The target is a MarR-family DNA-binding transcriptional regulator from Bacteroidota, possibly a single domain of it: MKELNTILKTASQLPLSRQTVINVFLSNTVVKNQLLEVLKPHDLSLEQFNVLRILRGQKGNPLNLQDIQERMINKMSNTTRLIDKLILKDCVKRTECKNNRRKIELYITKTGLDKLKDLDQLVNSTEEKITKNLNADELEQLNALLSKLQL

The starting design is a 78-residue minibinder: SIVKFYKFESKEQEEILEKAMNKVFEKKDENGNVPVKVAEKILNDGYEKAKEYLDDKDDDNFESKFQDFSAFVIYLAN

Computed backbone of the complex, before any changes:
């Protein structure tokens, strides 16, 4: 197990609040790296994967760019760039609304659905591995504590 | 090492980015802070050098890792 002093190369005792902030940064990095390792062989970023899941959740109904942006966990994502890359990969298609040609409709394609089918089990297994050292009670407590940080 | 937590693809990328991080920490002013523009320039120069070791120049995973790394280094520098 790594100690914060070893990671930061410092002998100083950090204030408890600073330790907590640093641990949140490092935990986010560990989680993202493990998810990215699963996604990399399938040529997807984490944000692209999230877009496909959002569109699949609409069960054939389209979304526009704003709808997708509002549902993204990472609010700083460049949603237009993510969509353009997914269109190039044939995972998303863009159409104009018949009643309003300024209104863009975005759909997941069969290729996008097939990628998610291949990935769902792998991602679920990875999430279990990330959390394997915490039991259900600990996960509930951690989620409650993290929710307090998000206020 | 902080850089190792981000699991960049190659050892060359890790070495380049570790050097950039150390340069940022060396630029503390008289108040113990690193100006954000100075830190961003140093980190961006490291970013451009590390990109030379990518198979795909437009690698979204590398971009995401670097953005997180850069933000954390700037946080730690102040």
């Amino acid at each position: 197990m790594k100690e914060l002093n070893t990671i930061l190369k410092t002998a100083s005792q950090l204030p408890l609040s600073r330790q907590t902030v640093i641990n949140v940064f490092l935990s986010n990095t560990v989680v993202k790296n493990q998810l990215l390792e699963v996604l990399k062989p399938h040529d997807l970023s984490l944000e692209q994967f999230n877009v496909l899941r959002i569109l699949r959740g609409q069960k054939g109904n389209p979304l526009n760019l704003q709808d997708i942006q509002e549902r993204m966990i990472n609010k700083m994502s460049n949603t237009t760039r993510l969509i353009d890359k997914l269109i190039l990969k044939d995972c998303v298609k863009r159409t104009e609304c018949k009643n309003n040609r300024r209104k863009i409709e975005l759909y997941i394609t069969k290729t996008g659905l097939d990628k998610l089918k291949d990935l769902d089990q792998l991602v679920n297994s990875t999430e279990e591995k990330i959390t394997k050292n915490l039991n259900a009670d600990e996960l509930e407590q951690l989620n409650a504590l993290l929710s307090k940080l998000q206020l | 090492s902080i850089v190792k937590f981000y699991k960049f693809e190659s050892k060359e990328q890790e070495e380049i980015l570790e050097k950039a991080m150390n340069k940022v920490f060396e630029k503390k002013d008289e108040n113990g802070n690193v100006p954000v523009k100075v830190a961003e320039k140093i980190l961006n120069d490291g970013y451009e050098k590390a990109k030379e070791y990518l198979d795909d120049k437009d690698d979204d995973n590398f971009e995401s890792k670097f953005q997180d790394f850069s933000a954390f280094v700037i946080y730690l520098a102040n």

The site is mostly helical. It includes a hydrophobic stretch around target V21, I22, F25 and L26, a middle section around K32, N33 and L36, and the basic residues R81 and K85. The binder meets it with helix 1, helix 4 and nearby loops. All structures and binding effects here are predictions from scoring modelled interfaces, not measurements. Each candidate is one mutation of the template, the best design up to that point.

What does N61D do in the binder's helix 4?

Result: The candidate ranks better and becomes the template. Aspartate keeps the asparagine's contact with target L36 and also reaches S45. Nearby, binder D59 gains salt bridges to target R81 and K85, and binder D68 a hydrogen bond to target N28. Extra negative charge plausibly suits this lysine- and arginine-rich surface.

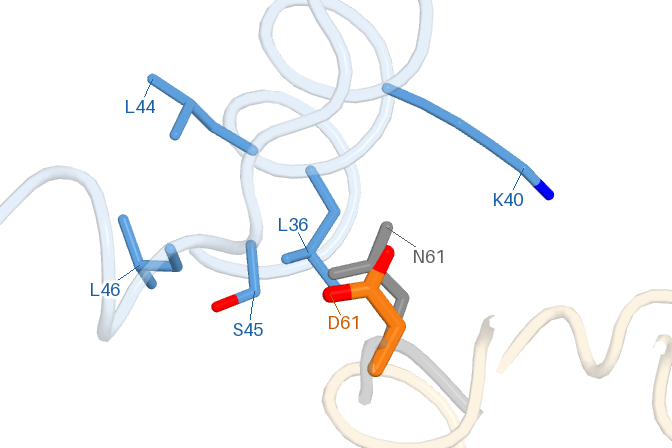
N61D near target L36, S45 and L46, with the old side chain gray, the new one orange and target residues blue. Dashes in these pictures mark polar contacts in a single prediction; the discussion ignores those that don't recur across predictions.

How does D60N, one position earlier, fare?

Result: It ranks worse. Binder D60 forms a salt bridge with target K85 and a hydrogen bond with Q48, whereas asparagine offers only a hydrogen bond to K85. Binder D59 loses its salt bridges too. Since the two side chains are so alike in shape, charge is probably what matters.

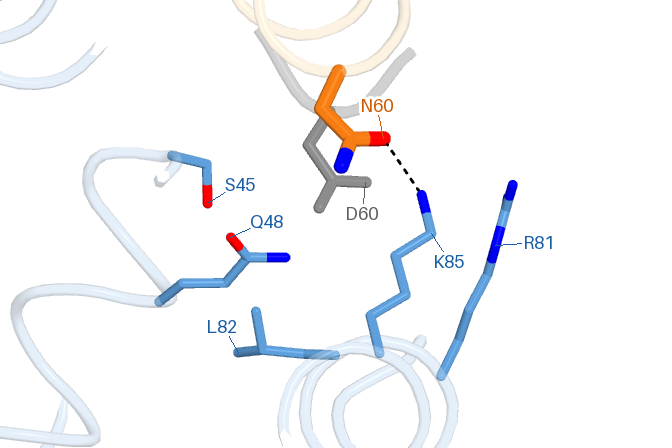
D60N beside target Q48, R81 and K85.

And D60A at the same position?

Result: The predicted effect is negative. Alanine gives up the bonds to target Q48 and K85 and only grazes S45. Binder D58 picks up target R81 as binder D59 lets go, but this apparently cannot replace an acid at position 60.

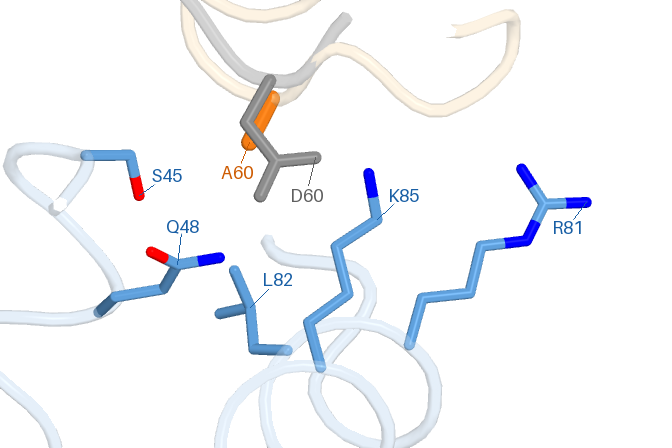
D60A with target S45, Q48 and K85.

What happens with F5L in helix 1?

Result: The model finds this candidate more likely to bind, and it is carried forward. Phenylalanine lies against target I7, L26, T29 and V30. Leucine sits against E3, L4 and I7 instead, keeping the backbone hydrogen bond to N33. The smaller hydrophobic group may fit the target's N-terminal end more comfortably, though binder D58 also makes new bonds to distant target Q48 and K89.

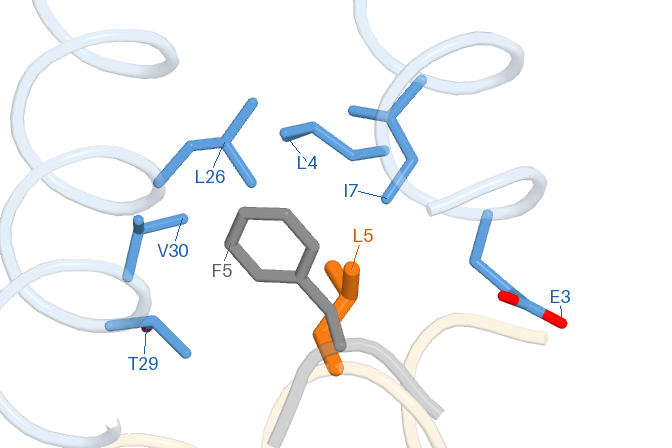
F5L among target E3, L4, I7 and L26.

How does the model treat K65L in helix 4?

Result: It is predicted to bind more tightly, so the template now carries N61D, F5L and K65L. Lysine touches target L36, while leucine rests on both L36 and K32. Leucine can cover the hydrocarbon stem of K32 without bringing a positive charge near it, which may explain the gain. The binder's acidic loop also shifts, with D56 pairing with target K85 and D58 with R81.

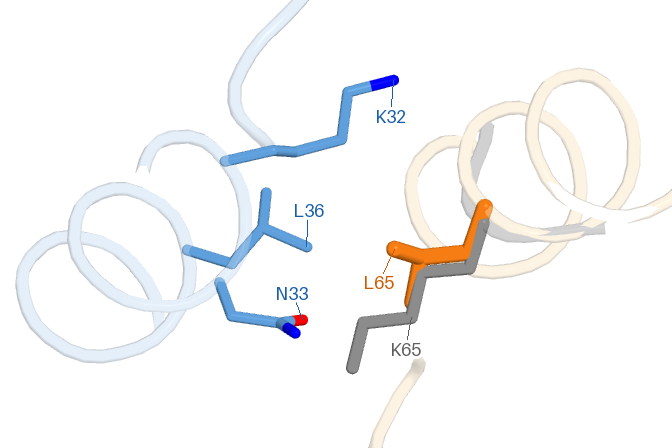
K65L next to target K32, N33 and L36.

What about I2L, near the binder's N terminus?

Result: The ranking is about the same, and the template stands. Isoleucine and leucine both just brush target I7, so exchanging these similar side chains changes little locally.

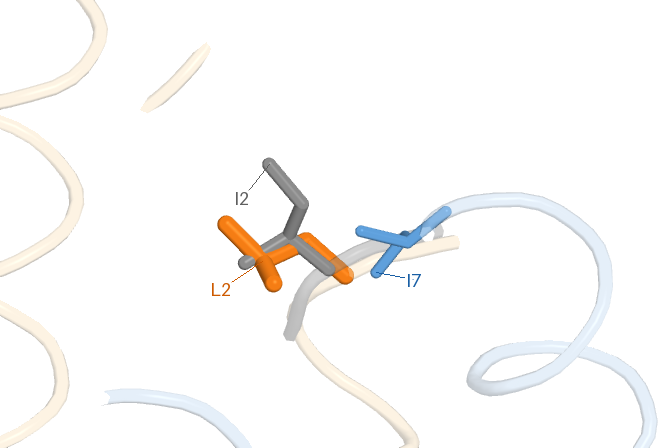
I2L near target I7.

What does I2K do there?

Result: This candidate is less likely to bind, by the model. Lysine finds no lasting partner in place of the light touch on target I7. Binder K4 and L5 also come away from target E3, and L5 from I7, suggesting that the charge unsettles helix 1.

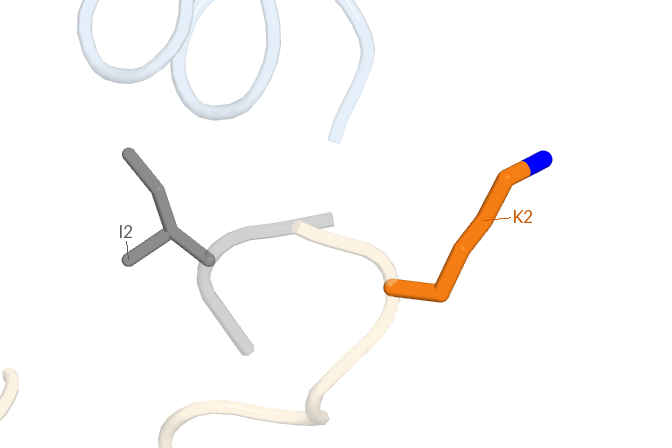
I2K, with the old binder overlaid on the new pose and no target residue near enough to draw.

How does D60K compare with the template?

Result: It ranks far worse. In this template, binder D60 forms hydrogen bonds with target S45 and Q48 and salt bridges with R81 and K85. Lysine loses them all, merely skimming S45, E47, N78 and L82, and binder E63 loses its bridge to target R81. Repulsion from the basic pair is the likely reason.

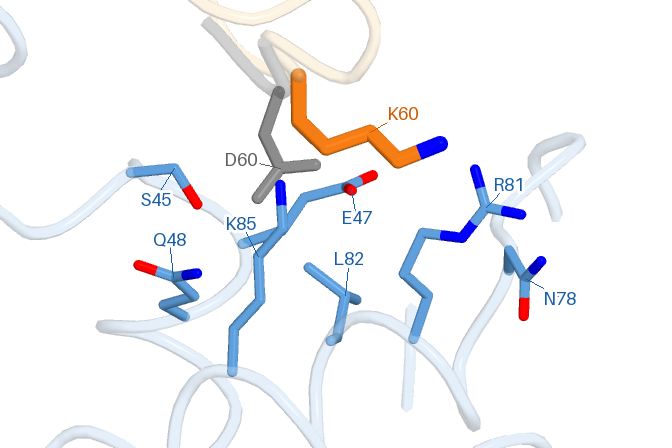
D60K amid target S45, Q48, R81 and K85.

What follows from Y6F in helix 1?

Result: Predicted binding is weaker. Both rings lie against target T29, and no hydrogen bond to the target is lost with the hydroxyl. Far away, binder Q67 leaves target M76, but the contacts offer no clear explanation.

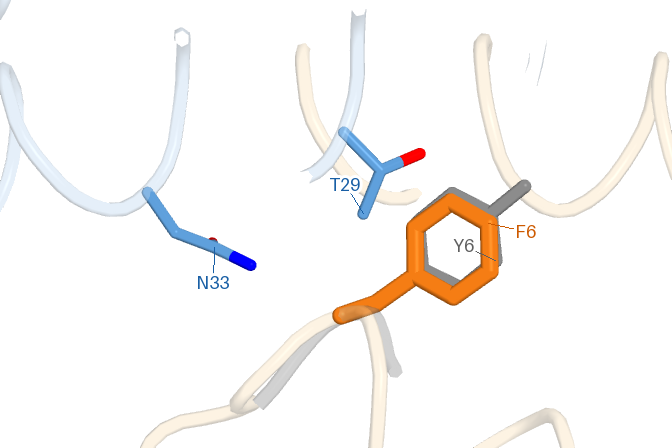
Y6F beside target T29 and N33.

Back at position 2, how does I2E do?

Result: The candidate ranks worse. Glutamate trades the glancing contact with target I7 for one with N5. Binder L5 moves from target E3 and I7 to L26, and binder E18 meets target M1. As with lysine, a charge here seems to disturb how helix 1 sits.

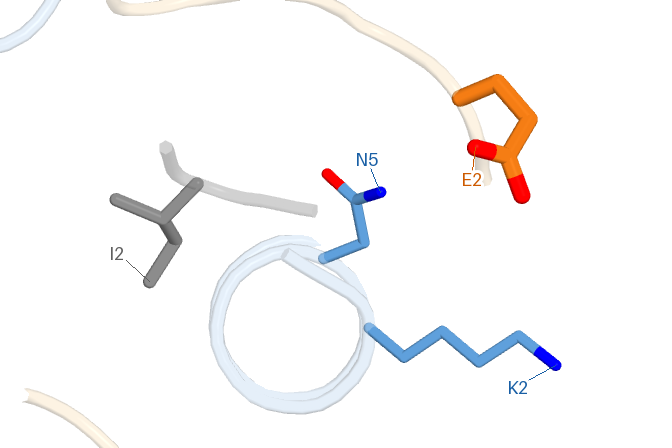
I2E near target K2 and N5, with the old binder overlaid on the new pose.

What is the effect of D61W in helix 4?

Result: The predicted effect is strongly negative. Binder D61 by now touches target L36 and S45 and accepts a hydrogen bond from the backbone of L46. Tryptophan leans on L36 and K40 but loses that bond, and the acidic loop changes partners. A large ring probably suits this small polar niche poorly.

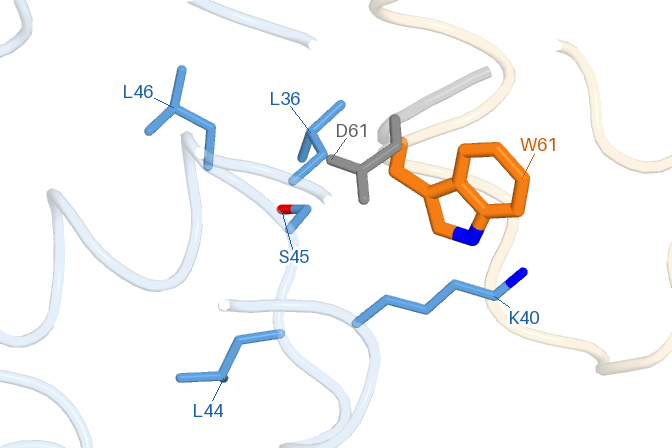
D61W with target L36, K40, S45 and L46.

Near the end of helix 4, what does Y75F do?

Result: The ranking holds roughly level, so tyrosine stays. Phenylalanine keeps the contacts with target V21 and F25 and adds R18 and I22. The hydroxyl appears dispensable, and the wider contact brings no evident gain.

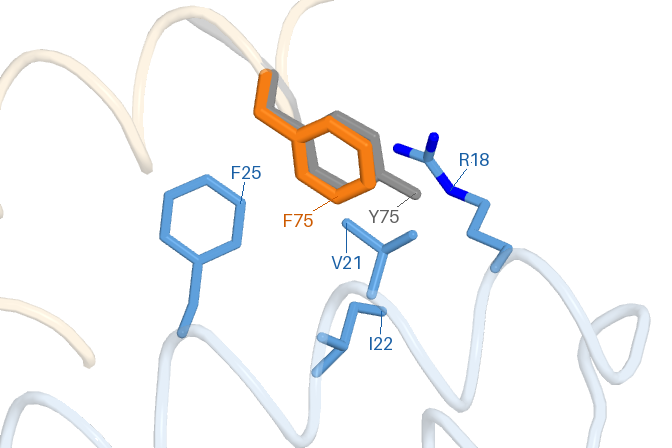
Y75F against target R18, V21, I22 and F25.

And F72E, one helical turn earlier?

Result: The model rates it much less likely to bind. Binder F72 nestles against target I22, F25 and L26, while glutamate reaches only F25. Removing a large nonpolar surface and putting a charge on this oily patch are both likely to be costly.

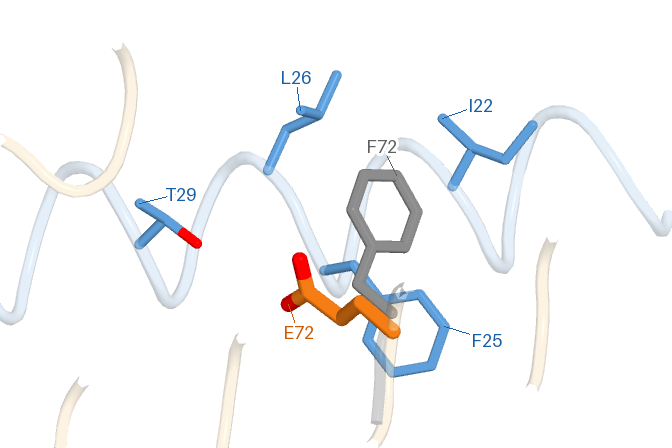
F72E facing target I22, F25 and L26.

How does D58L, in the loop before helix 4, turn out?

Result: There is little predicted change, and the mutation is not kept. Aspartate has a salt bridge to target R81 and backbone hydrogen bonds with R81 and K85, whereas leucine lies against K40. Binder D56 loses target K85, but binder D59 steps in to pair with both basic residues. The loop's acids seem able to cover for one another.

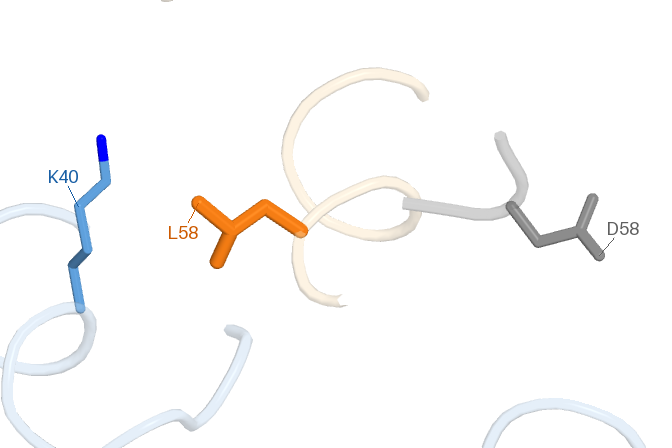
D58L near target K40, with the old binder overlaid on the new pose.

What comes of A71F in helix 4?

Result: It ranks far below the template. Alanine only brushes target F25, and phenylalanine makes fuller contact with it. However, binder E63 loses target R81 and binder Q67 loses target M76. The ring may act as a wedge, displacing the helix from partners further along.

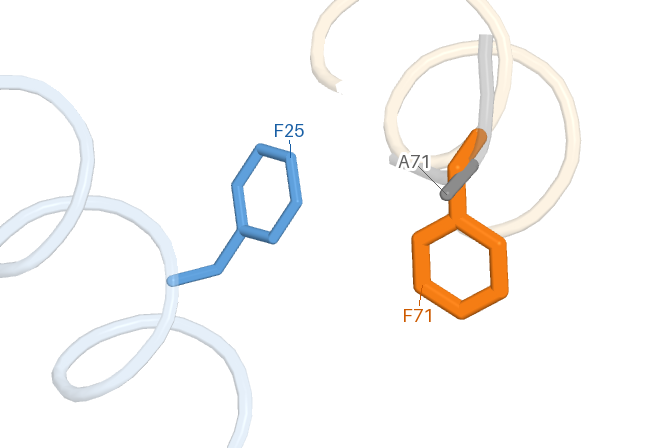
A71F beside target F25.

What does Y75W do in the same helix?

Result: This candidate is predicted to bind more weakly. Tryptophan extends tyrosine's contacts with target V21 and F25 to R18 and I22, just as phenylalanine does. This time, though, binder F72 loses target I22 and binder Q67 loses target M76, so the larger ring may crowd its neighbour.

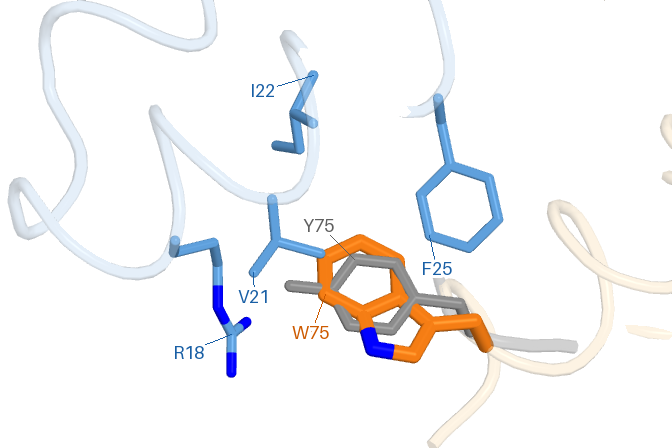
Y75W against target R18, V21, I22 and F25.

In the middle of helix 4, how does S64D fare?

Result: The predicted effect is negative. Serine's hydrogen bond with target K32 becomes a salt bridge, but the new carboxylate also lies close to target E47. That repulsion may outweigh the gain, and binder D56 and D58 lose their salt bridges as well.

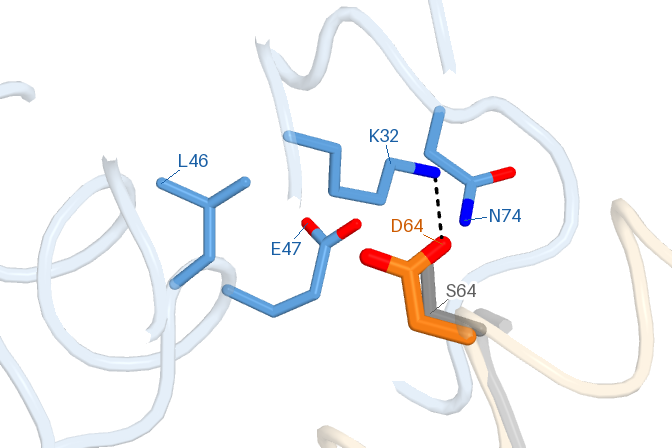
S64D near target K32 and E47.

What about D61I?

Result: By the model, binding is far less likely. Isoleucine touches target L36, K40 and S45, but it cannot replace aspartate's hydrogen bond to the L46 backbone. The salt bridges from binder E9 to target K40 and from binder D56 to target K85 also go. As with tryptophan, nonpolar contact seems a poor substitute for the acid.

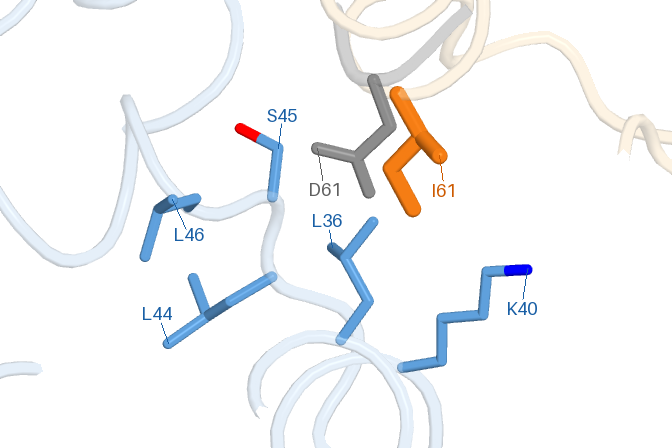
D61I with target L36, K40, S45 and L46.

How does L65R in helix 4 rank?

Result: It ranks worse. Arginine keeps leucine's contact with target L36 and adds a hydrogen bond to N33, but no longer covers K32. Binder D61 also loses its bond to the backbone of target L46. With lysine trailing leucine too, positive charge appears unwelcome here.

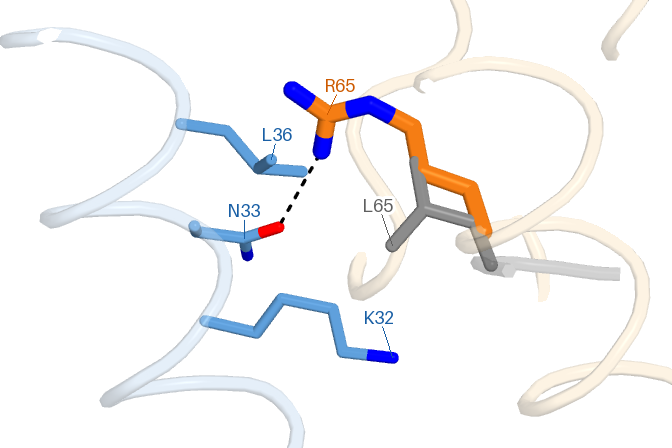
L65R next to target K32, N33 and L36.

Which design comes out on top?

The template carrying F5L, N61D and K65L ranks far better than the starting design, and its interface is predicted with confidence: SIVKLYKFESKEQEEILEKAMNKVFEKKDENGNVPVKVAEKILNDGYEKAKEYLDDKDDDDFESLFQDFSAFVIYLAN

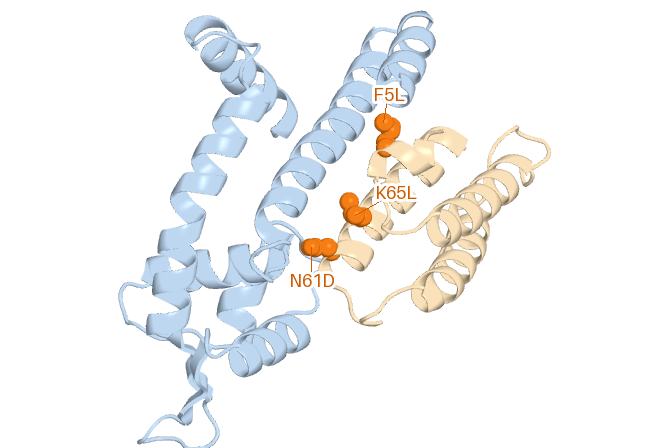
The whole final complex, with the target pale blue, the binder pale orange and the side chains that differ from the start as orange spheres.

What does this target want from a binder?

The predictions favor a helix 4 that is acidic at one end and hydrophobic at the other. Binder D60 engages target S45, Q48, R81 and K85, and binder D61 bonds to the backbone of target L46. Aspartate outranks every alternative tried at both, while position 58 is more forgiving. In the middle, the model prefers serine to aspartate at 64, and leucine to a basic residue at 65, beside target K32 and L36. At the far end, it favors phenylalanine at 72 on target I22, F25 and L26, with tyrosine or phenylalanine at 75. In helix 1, it favors leucine at 5, tyrosine at 6 and isoleucine or leucine at 2.

The predictions argue against charge at binder positions 2 and 72, positive charge at 60 and 65, an acid at 64 near target E47, and added bulk at 61, 71 or 75. An extra contact is not enough if it costs the interactions around it.